Designing a minibinder against a Flavobacteriales lipocalin-like protein

The site on this lipocalin-like domain-containing protein from Flavobacteriales poses a problem of mixed chemistry. Its strands and loops interleave greasy and aromatic side chains with charges of both signs, so a partner must cover nonpolar surface without stranding polar groups away from water.

Target sequence: MRPSISFLLLLILTSCAQGVDKNDLKNINGYWEIEEVTLPSGEKKSYTVNTLIDYFELEGTKGFRKKVAPQLDGTFKTTEDEEAIEVLFEGSEAILLYSTPFHKWKETILKADENQLVLKNENEVVYTYKQYEPINLPQ

Starting binder, 89 residues: ERKLTVKEKKEALIELLRAAIDYLRSNQPPDAHEARDKLSGLLIFVEEDGSKLSSKEYRQLFSELLNIIKDYIPEDSPLIKKLKEIINQ

Co-folded model of the target and the binder:
């Protein structure tokens, strides 16, 4: 006997209903390189070589984000300029709340797996990141 | 009348860069990803290597900062006015 179309649809709906959850937060940690920015118009801008990347560090639901410049020797240059972050779960959404002493803003976490981080800001700009892979020079 | 020293130029540029970064955080213009990265890259560069730069190199960096932000920050803002004042010294 073959599974019905209704059973297949149920499996698809169950997968779609499992957005970003608490177990996905560990995937946010690390170094992320912008791959694509989708503007509110739907225009997409692609990036393949970036001198700046984003570093996210979470301990539980709280941490920070900062810009870093990867170096050929595998180190990162940076400053003390960072944004505090906190992840909140509101209904079916995972929200990344940012703060500095002067400003607060938020992004919705659309995807956070080991390969991709997708964030949408309050102006409907979508940022698609891939994990940063450092260049390993032969010795 | 008084010219800024290289150290004072470094401090002023860092302050203006942080103000520009904060402005873009609060206003979030939609097509500003590259501007944000340029500002952060410039801040990293000045903090790491700024003590090695000449006064001529600082004038070029102040001009670069103006060029990055002029399409995002109103011309009459205190940030733009201060930046133009420094460039014209």
């Amino acid at each position: 006997m073959r599974p019905s179309i209704s059973f297949l649809l149920l499996l698809i709906l169950t997968s779609c209903a499992q957005g970003v959850d608490k177990n996905d937060l560990k995937n946010i940690n690390g170094y992320w390189e912008i791959e694509e920015v989708t503007l509110p118009s739907g225009e997409k801008k692609s990036y393949t070589v970036n001198t700046l990347i984003d570093y996210f560090e979470l301990e539980g639901t709280k941490g920070f984000r900062k810009k870093v410049a990867p170096q050929l020797d595998g180190t990162f240059k940076t400053t003390e300029d960072e944004e505090a972050i906190e992840v909140l779960f509101e209904g079916s959404e995972a929200i990344l709340l940012y703060s500095t002493p002067f400003h607060k803003w938020k992004e919705t976490i659309l995807k956070a797996d080991e390969n991709q981080l997708v964030l949408k800001n309050e102006n409907e700009v979508v940022y698609t990141y891939k994990q940063y892979e450092p260049i390993n020079l032969p010795q | 009348e008084r010219k800024l020293t290289v150290k004072e130029k470094k401090e002023a540029l860092i302050e203006l860069l942080r103000a520009a970064i904060d402005y873009l955080r609060s206003n979030q213009p939609p097509d500003a990803h590259e501007a944000r990265d340029k500002l952060s890259g410039l801040l990293i560069f000045v903090e790491e290597d700024g003590s090695k730069l000449s006064s001529k190199e600082y004038r070029q960096l102040f001009s670069e900062l103006l060029n990055i932000i002029k399409d995002y920050i109103p011309e009459d803002s205190p940030l733009i006015k201060k930046l133009k004042e420094i460039i014209n010294q």

All structures, and every verdict on whether binding rose, fell or held, came from computation rather than experiment. Each mutant was made from the baseline, the best design up to that point. Mutations were always in the binder, whose first two helices and connecting loop faced the target.

1. Histidine in place of Arg25, methionine in place of Ile44 and tyrosine in place of Glu47 were predicted to leave binding about the same. His25, in helix 1, kept target Trp105 but gave up salt bridges to target Asp81 and Glu83. In helix 2, Met44 reached target Leu52, Lys67 and Val68, and Tyr47 hydrogen-bonded to target Glu80. Gains may have offset losses, and the baseline stood.

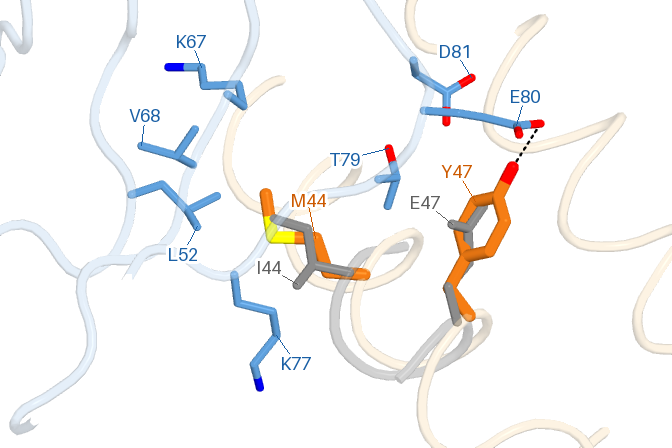
Methionine in place of Ile44 and tyrosine in place of Glu47 near target Leu52, Val68 and Glu80, with old side chains gray, new ones orange and target residues blue. Throughout, dashed lines are the polar contacts of just the one model drawn; the text follows the consensus of the predictions, so the two can differ.

2. Aspartate in place of Asn27, lysine in place of Leu43 and proline in place of Glu47 were expected to reduce affinity sharply. Lys43 paired with target Glu80 and Asp81, but Asp27 lay near the like charge of target Glu122, Pro47 lost target Thr79, and the pose shifted. Proline may also have disturbed helix 2.

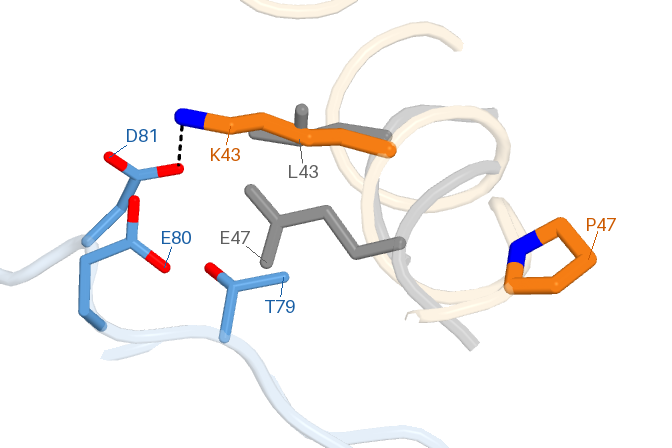
Lysine in place of Leu43 and proline in place of Glu47, beside target Thr79, Glu80 and Asp81.

3. With arginine in place of Asp22, alanine in place of Gly41 and glycine in place of Ile44, the predicted effect was strongly negative. The binder could not be placed reliably. Glycine presumably forfeited Ile44's packing on target Lys77, Thr78 and Thr79, while arginine may have crowded target His103.

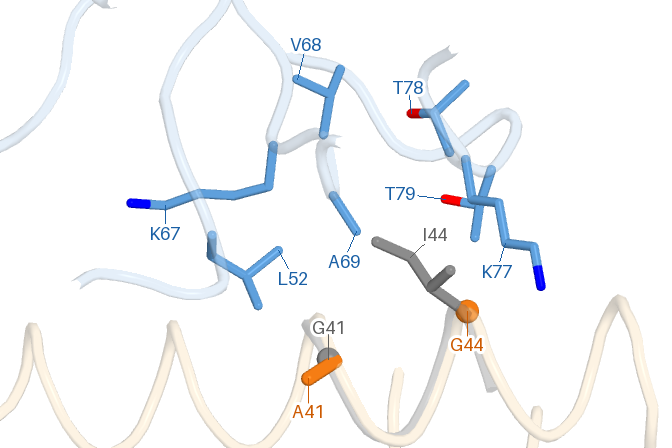
Glycine in place of Ile44 and alanine in place of Gly41, overlaid on the baseline pose near target Leu52, Lys77 and Thr79.

4. The mutant with phenylalanine in place of Lys10, phenylalanine in place of His33 and aspartate in place of Ser51 was predicted to bind worse. Phe33, in helix 2, retained target Ile34, Val37 and Tyr47 and added Tyr127, although binder Asp31 lost target Leu39. The other mutations lay off the interface, and the contacts offered no clear explanation.

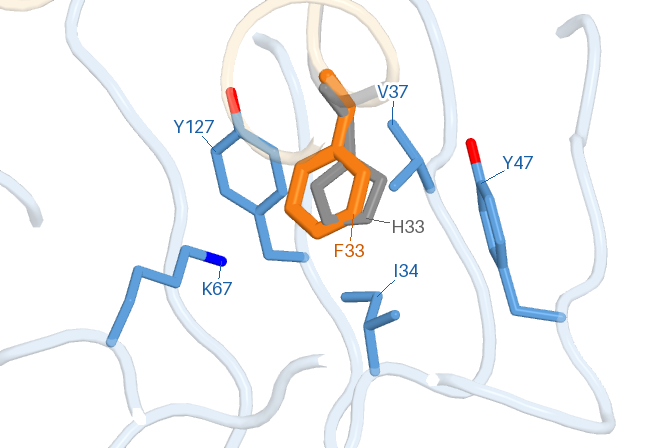
Phenylalanine in place of His33 among target Ile34, Val37, Tyr47 and Tyr127.

5. Lysine in place of Arg25 and alanine in place of Pro30 had a large negative predicted effect. Lys25 preserved both salt bridges but lost target Thr100, and Ala30 only grazed target Pro40, where proline had rested. Such modest changes hardly explained the drop, though the connecting loop may have missed proline's rigidity.

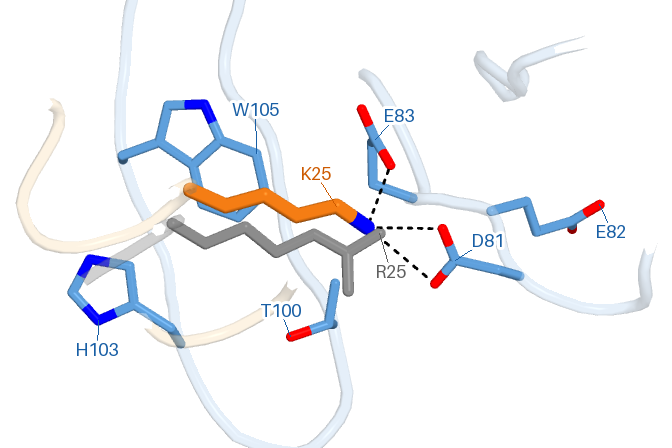
Lysine in place of Arg25 near target Asp81, Glu83, Thr100 and Trp105.

6. Asparagine in place of Asp31, tyrosine in place of His33 and phenylalanine in place of Ile44 were predicted to make binding much worse. Both rings gained neighbours, Tyr33 reaching target Tyr127 and Lys67, and Phe44 adding target Leu52, Lys67, Val68 and Ala69. In the loop, however, Asn31 reduced a salt bridge with target Lys45 to a hydrogen bond, a possible source of the loss.

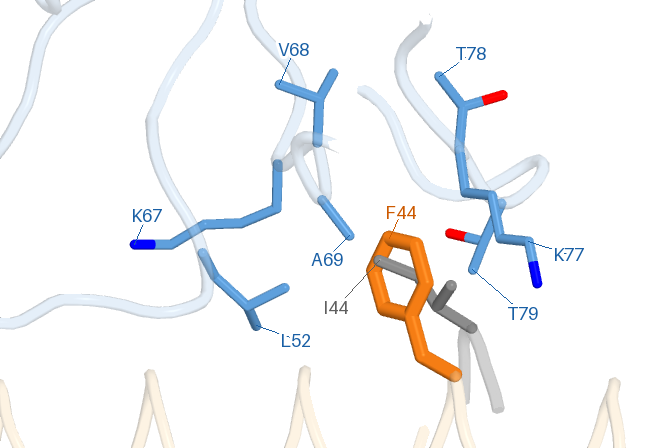
Phenylalanine in place of Ile44 near target Leu52, Val68, Ala69 and Lys77.

7. Lysine in place of Ile14 and serine in place of Asp22 were expected to enhance affinity, and this mutant became the baseline. Asp22 had simply leaned on target His103, whereas Ser22 hydrogen-bonded to target Thr100 and His103 and touched Phe102. Binder Arg18 and Ala19 also settled onto target Phe102. A small, neutral hydroxyl probably let helix 1 seat closely, although Lys14, with no lasting contact, could have contributed.

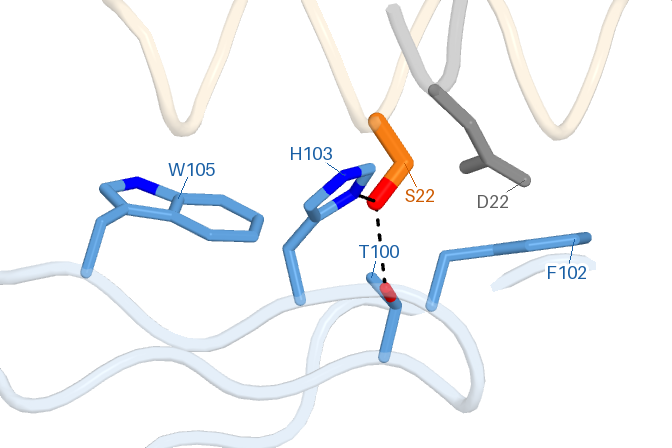
Serine in place of Asp22 beside target Thr100, Phe102 and His103.

8. Predicted binding was essentially unchanged with glutamate in place of Tyr23, proline in place of Arg36 and histidine in place of Leu43. Glu23 and His43 kept their respective target partners, His103 and Thr79, and hydrogen-bonded to them. Pro36 lost arginine's hydrogen bond to target Tyr127, apparently an affordable sacrifice. Nothing was carried forward.

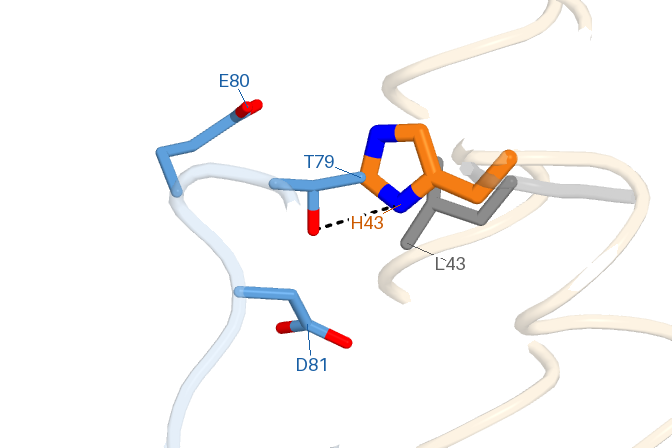
Histidine in place of Leu43 near target Thr79, Glu80 and Asp81.

9. Valine in place of Arg25, glutamine in place of Glu34 and phenylalanine in place of Leu43 were expected to reduce affinity greatly. No trustworthy pose emerged. Valine could not reproduce arginine's salt bridges, by now with target Glu83 and Glu107, but changes beside target Tyr47 and Thr79 may have shared the blame.

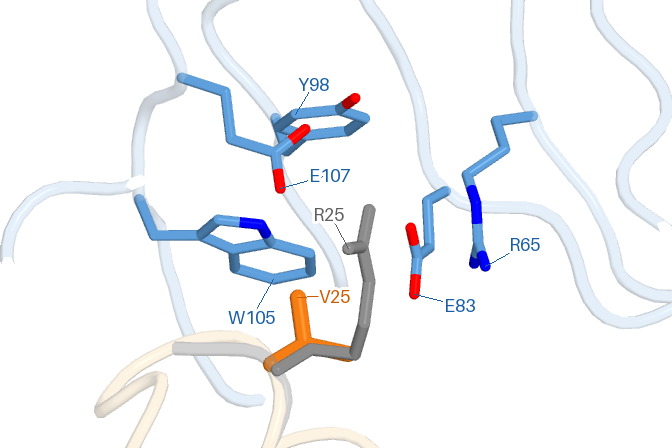
Valine in place of Arg25, overlaid on the baseline pose near target Glu83, Trp105 and Glu107.

10. With leucine in place of Ser26 and glutamine in place of Glu48, the binder was predicted to bind far worse. Ser26 had fitted against target His103 and Trp105. Leucine kept only His103, and binder Arg18 and Ala19 left target Phe102, as though the bulk had levered helix 1 away. Gln48 stayed on target Lys77 and hydrogen-bonded to the backbone of Thr78.

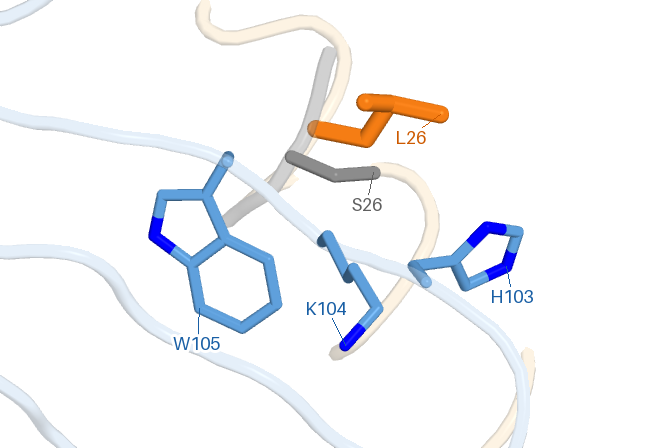
Leucine in place of Ser26 beside target His103, Lys104 and Trp105.

11. Tyrosine in place of His33, phenylalanine in place of Ile44 and aspartate in place of Ser77 had a positive predicted effect, and all three entered the baseline. Tyr33 extended histidine's packing to target Tyr127. Phe44 spread from target Lys77 and Thr78 onto Leu52, Lys67, Val68, Ala69 and Thr79, a surface of small nonpolar groups and lysine stems that suits a ring. Asp77, in a loop, made no persistent contact. The same rings had appeared in mutant 6, casting suspicion on its Asn31, though the baseline also differed.

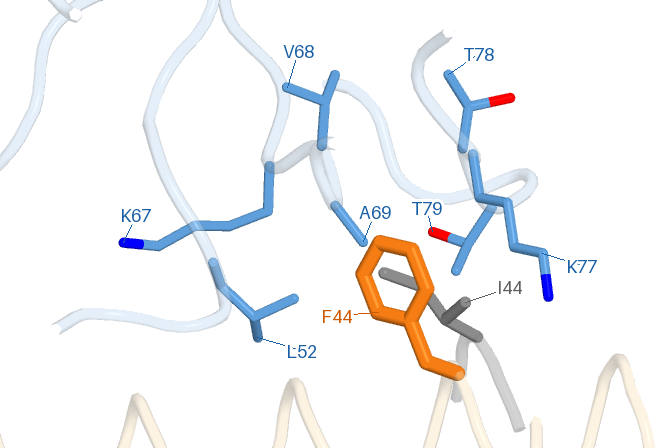
Phenylalanine in place of Ile44 among target Leu52, Lys67, Val68, Ala69 and Lys77.

12. The predicted effect of tyrosine in place of Glu15, methionine in place of Ser22 and phenylalanine in place of Tyr33 was severely negative. The complex had no dependable model. Methionine could not supply serine's hydrogen bonds to target Thr100 and His103, a plausible cause, but Glu15 had also touched target Phe102, and position 33 lost its hydroxyl.

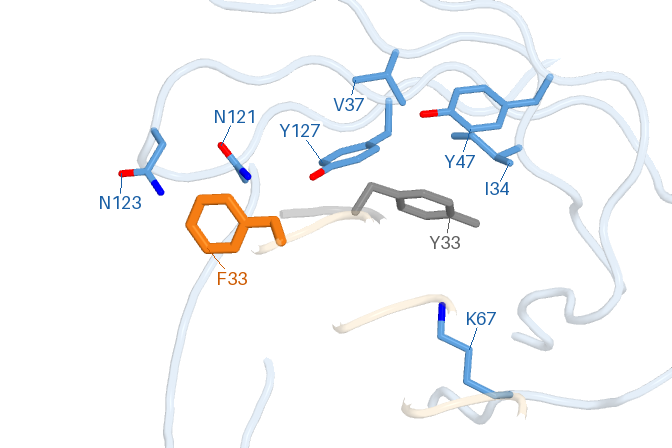
Phenylalanine in place of Tyr33 near target Ile34, Val37, Tyr47 and Tyr127.

13. Glutamate in place of Arg36, isoleucine in place of Phe44 and asparagine in place of Glu48 were expected to preserve affinity, so the baseline remained. Ile44 covered less surface, Glu36 lost the hydrogen bond to target Tyr127, and Asn48 traded a salt bridge with target Lys77 for a backbone hydrogen bond to Thr78. New salt bridges, including binder Asp37 to target Lys67, may have compensated. Phe44 was apparently not indispensable.

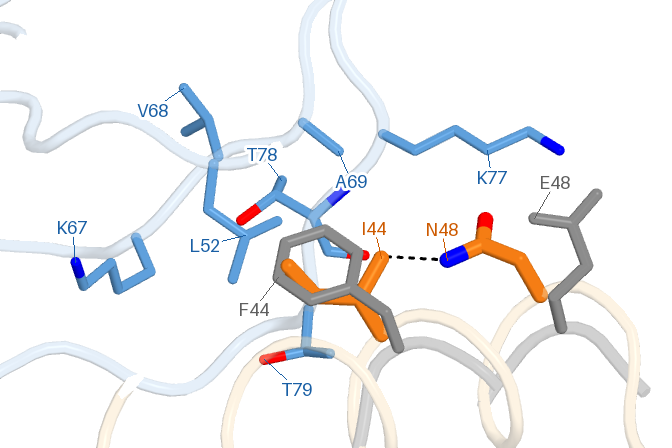
Isoleucine in place of Phe44 and asparagine in place of Glu48, near target Val68, Lys77 and Thr78.

14. Glycine in place of Ser26, serine in place of Tyr33 and isoleucine in place of Glu48 were predicted to weaken binding drastically. Gly26 scarcely reached target His103 and Trp105, Ser33 largely vacated the patch around target Tyr47, and Ile48 could not pair with the charge of target Lys77. Both helices probably lost their grip.

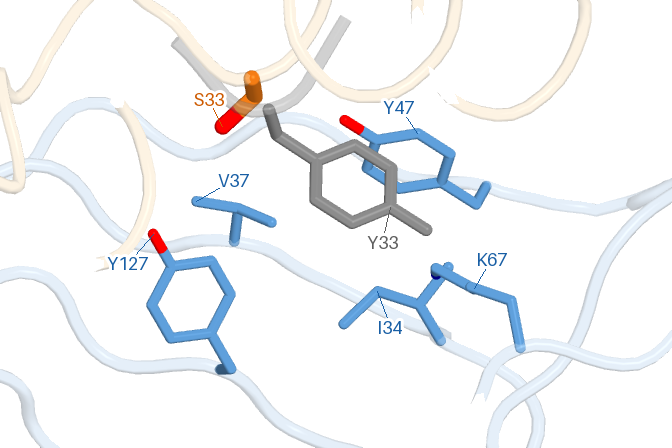
Serine in place of Tyr33 near target Val37, Tyr47 and Tyr127.

15. A mutant carrying lysine in place of Ile21 and lysine in place of Arg25 was predicted to bind worse. Lys21 gained a salt bridge to target Asp81, but Lys25 held only target Glu83, where arginine's broader head had also engaged Glu107. Binder Ser22 lost its hydrogen bond to target His103 too, suggesting that helix 1 sat less well.

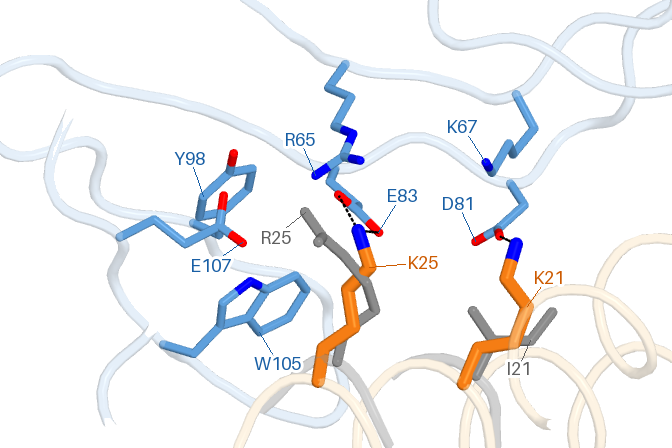
Lysine in place of both Arg25 and Ile21, near target Asp81, Glu83, Trp105 and Glu107.

16. Valine in place of Arg18 and aspartate in place of Glu34 had a roughly neutral predicted effect and were not kept. Val18 relinquished a salt bridge to target Asp81 and most contact with Phe102. The shorter Asp34 still hydrogen-bonded to target Tyr47 and added a salt bridge to Lys45, perhaps balancing the loss.

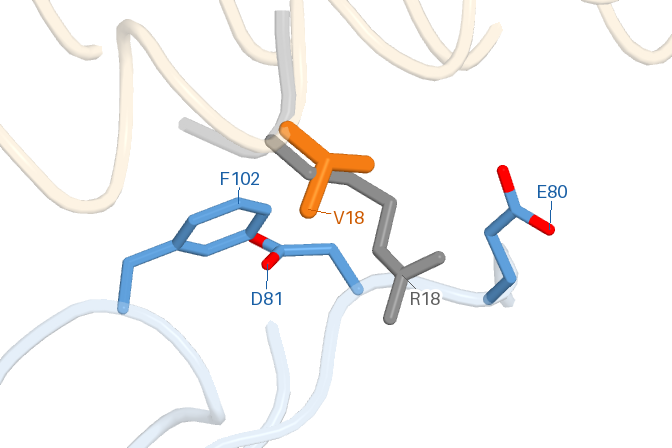
Valine in place of Arg18 near target Glu80, Asp81 and Phe102.

17. Affinity was expected to fall with lysine in place of Arg18, glutamate in place of Phe44 and lysine in place of Glu47. Lys18 moved from target Asp81 and Phe102 to Glu80, and Lys47 switched its backbone partner from target Glu80 to Thr78. Glu44 touched only target Lys77 and Thr79, probably because a carboxylate suited the nonpolar surface poorly.

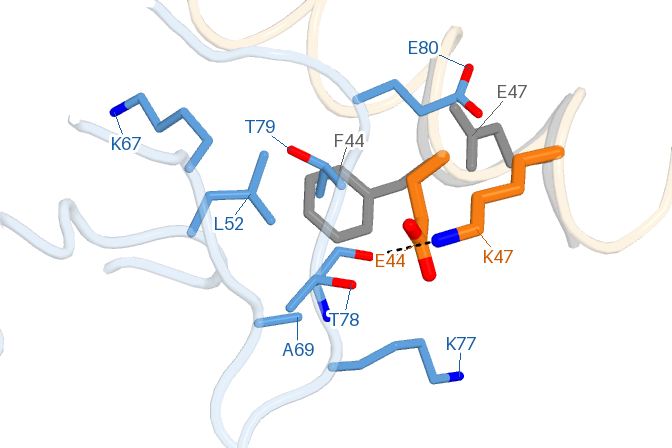
Glutamate in place of Phe44 and lysine in place of Glu47, near target Leu52, Lys77, Thr79 and Glu80.

18. Glutamate in place of Pro30 and lysine in place of Gly41 made little predicted difference and were not adopted. The longer side chains rested on target Pro40 and Leu52, respectively, which their predecessors had only brushed. This extra contact seemed to add little, and proline was evidently not required in this setting.

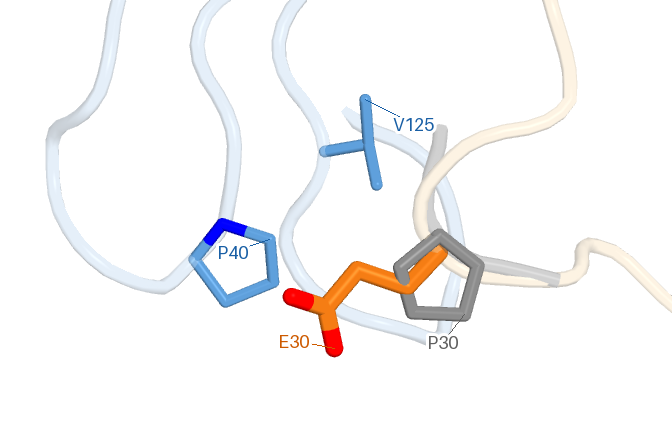
Glutamate in place of Pro30 beside target Pro40 and Val125.

19. With histidine in place of Ser22 and glutamate in place of Arg25, binding was predicted to be much worse. His22 hydrogen-bonded to target Asp81 instead of Thr100 and His103. Glu25 paired with target Arg65 but faced the like charge of Glu83. Binder residues 15, 18 and 19 all left target Phe102, again suggesting a poorly seated helix 1.

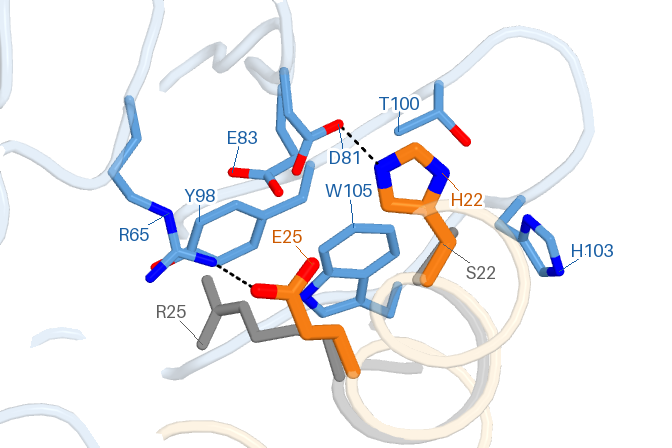
Histidine in place of Ser22 and glutamate in place of Arg25, near target Arg65, Asp81, Glu83 and His103.

The best design was mutant 11, predicted to bind better than the start through a confidently modelled interface. It carried Lys14, Ser22, Tyr33, Phe44 and Asp77.

Final sequence: ERKLTVKEKKEALKELLRAAISYLRSNQPPDAYEARDKLSGLLFFVEEDGSKLSSKEYRQLFSELLNIIKDYIPEDDPLIKKLKEIINQ

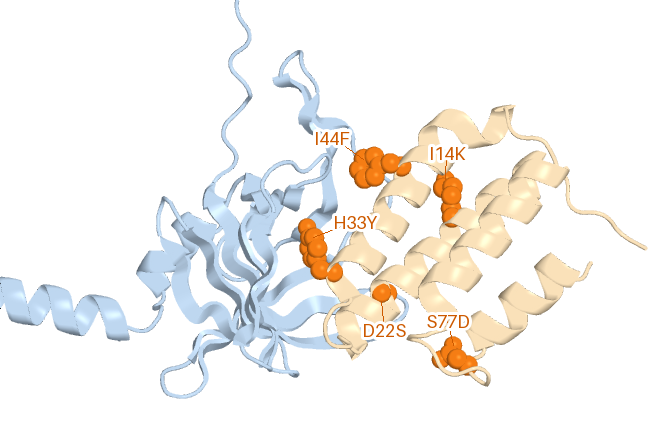
The final complex, with the target pale blue, the binder pale orange and side chains that differ from the start as orange spheres.

Because mutations came in groups, the preferences at individual positions remain inferences. On binder helix 1, the predictions favored serines at 22 and 26, fitted against the target's Thr100, Phe102, His103 and Trp105, and arginine at 25 for target Glu83 and Glu107, although histidine was once tolerated there. In the loop, they favored Asp31 opposite target Lys45. On helix 2, they favored tyrosine at 33 against target Ile34, Val37, Tyr47 and Tyr127, an acid at 34, and a sizeable hydrophobe at 44, where phenylalanine covered the most surface. Binder positions 18, 23, 36 and 41 appeared more forgiving. The predictions argued against bulk at 22 or 26, glycine at 26 or 44, lysine, valine or glutamate at 25, serine or phenylalanine at 33, and a carboxylate at 44.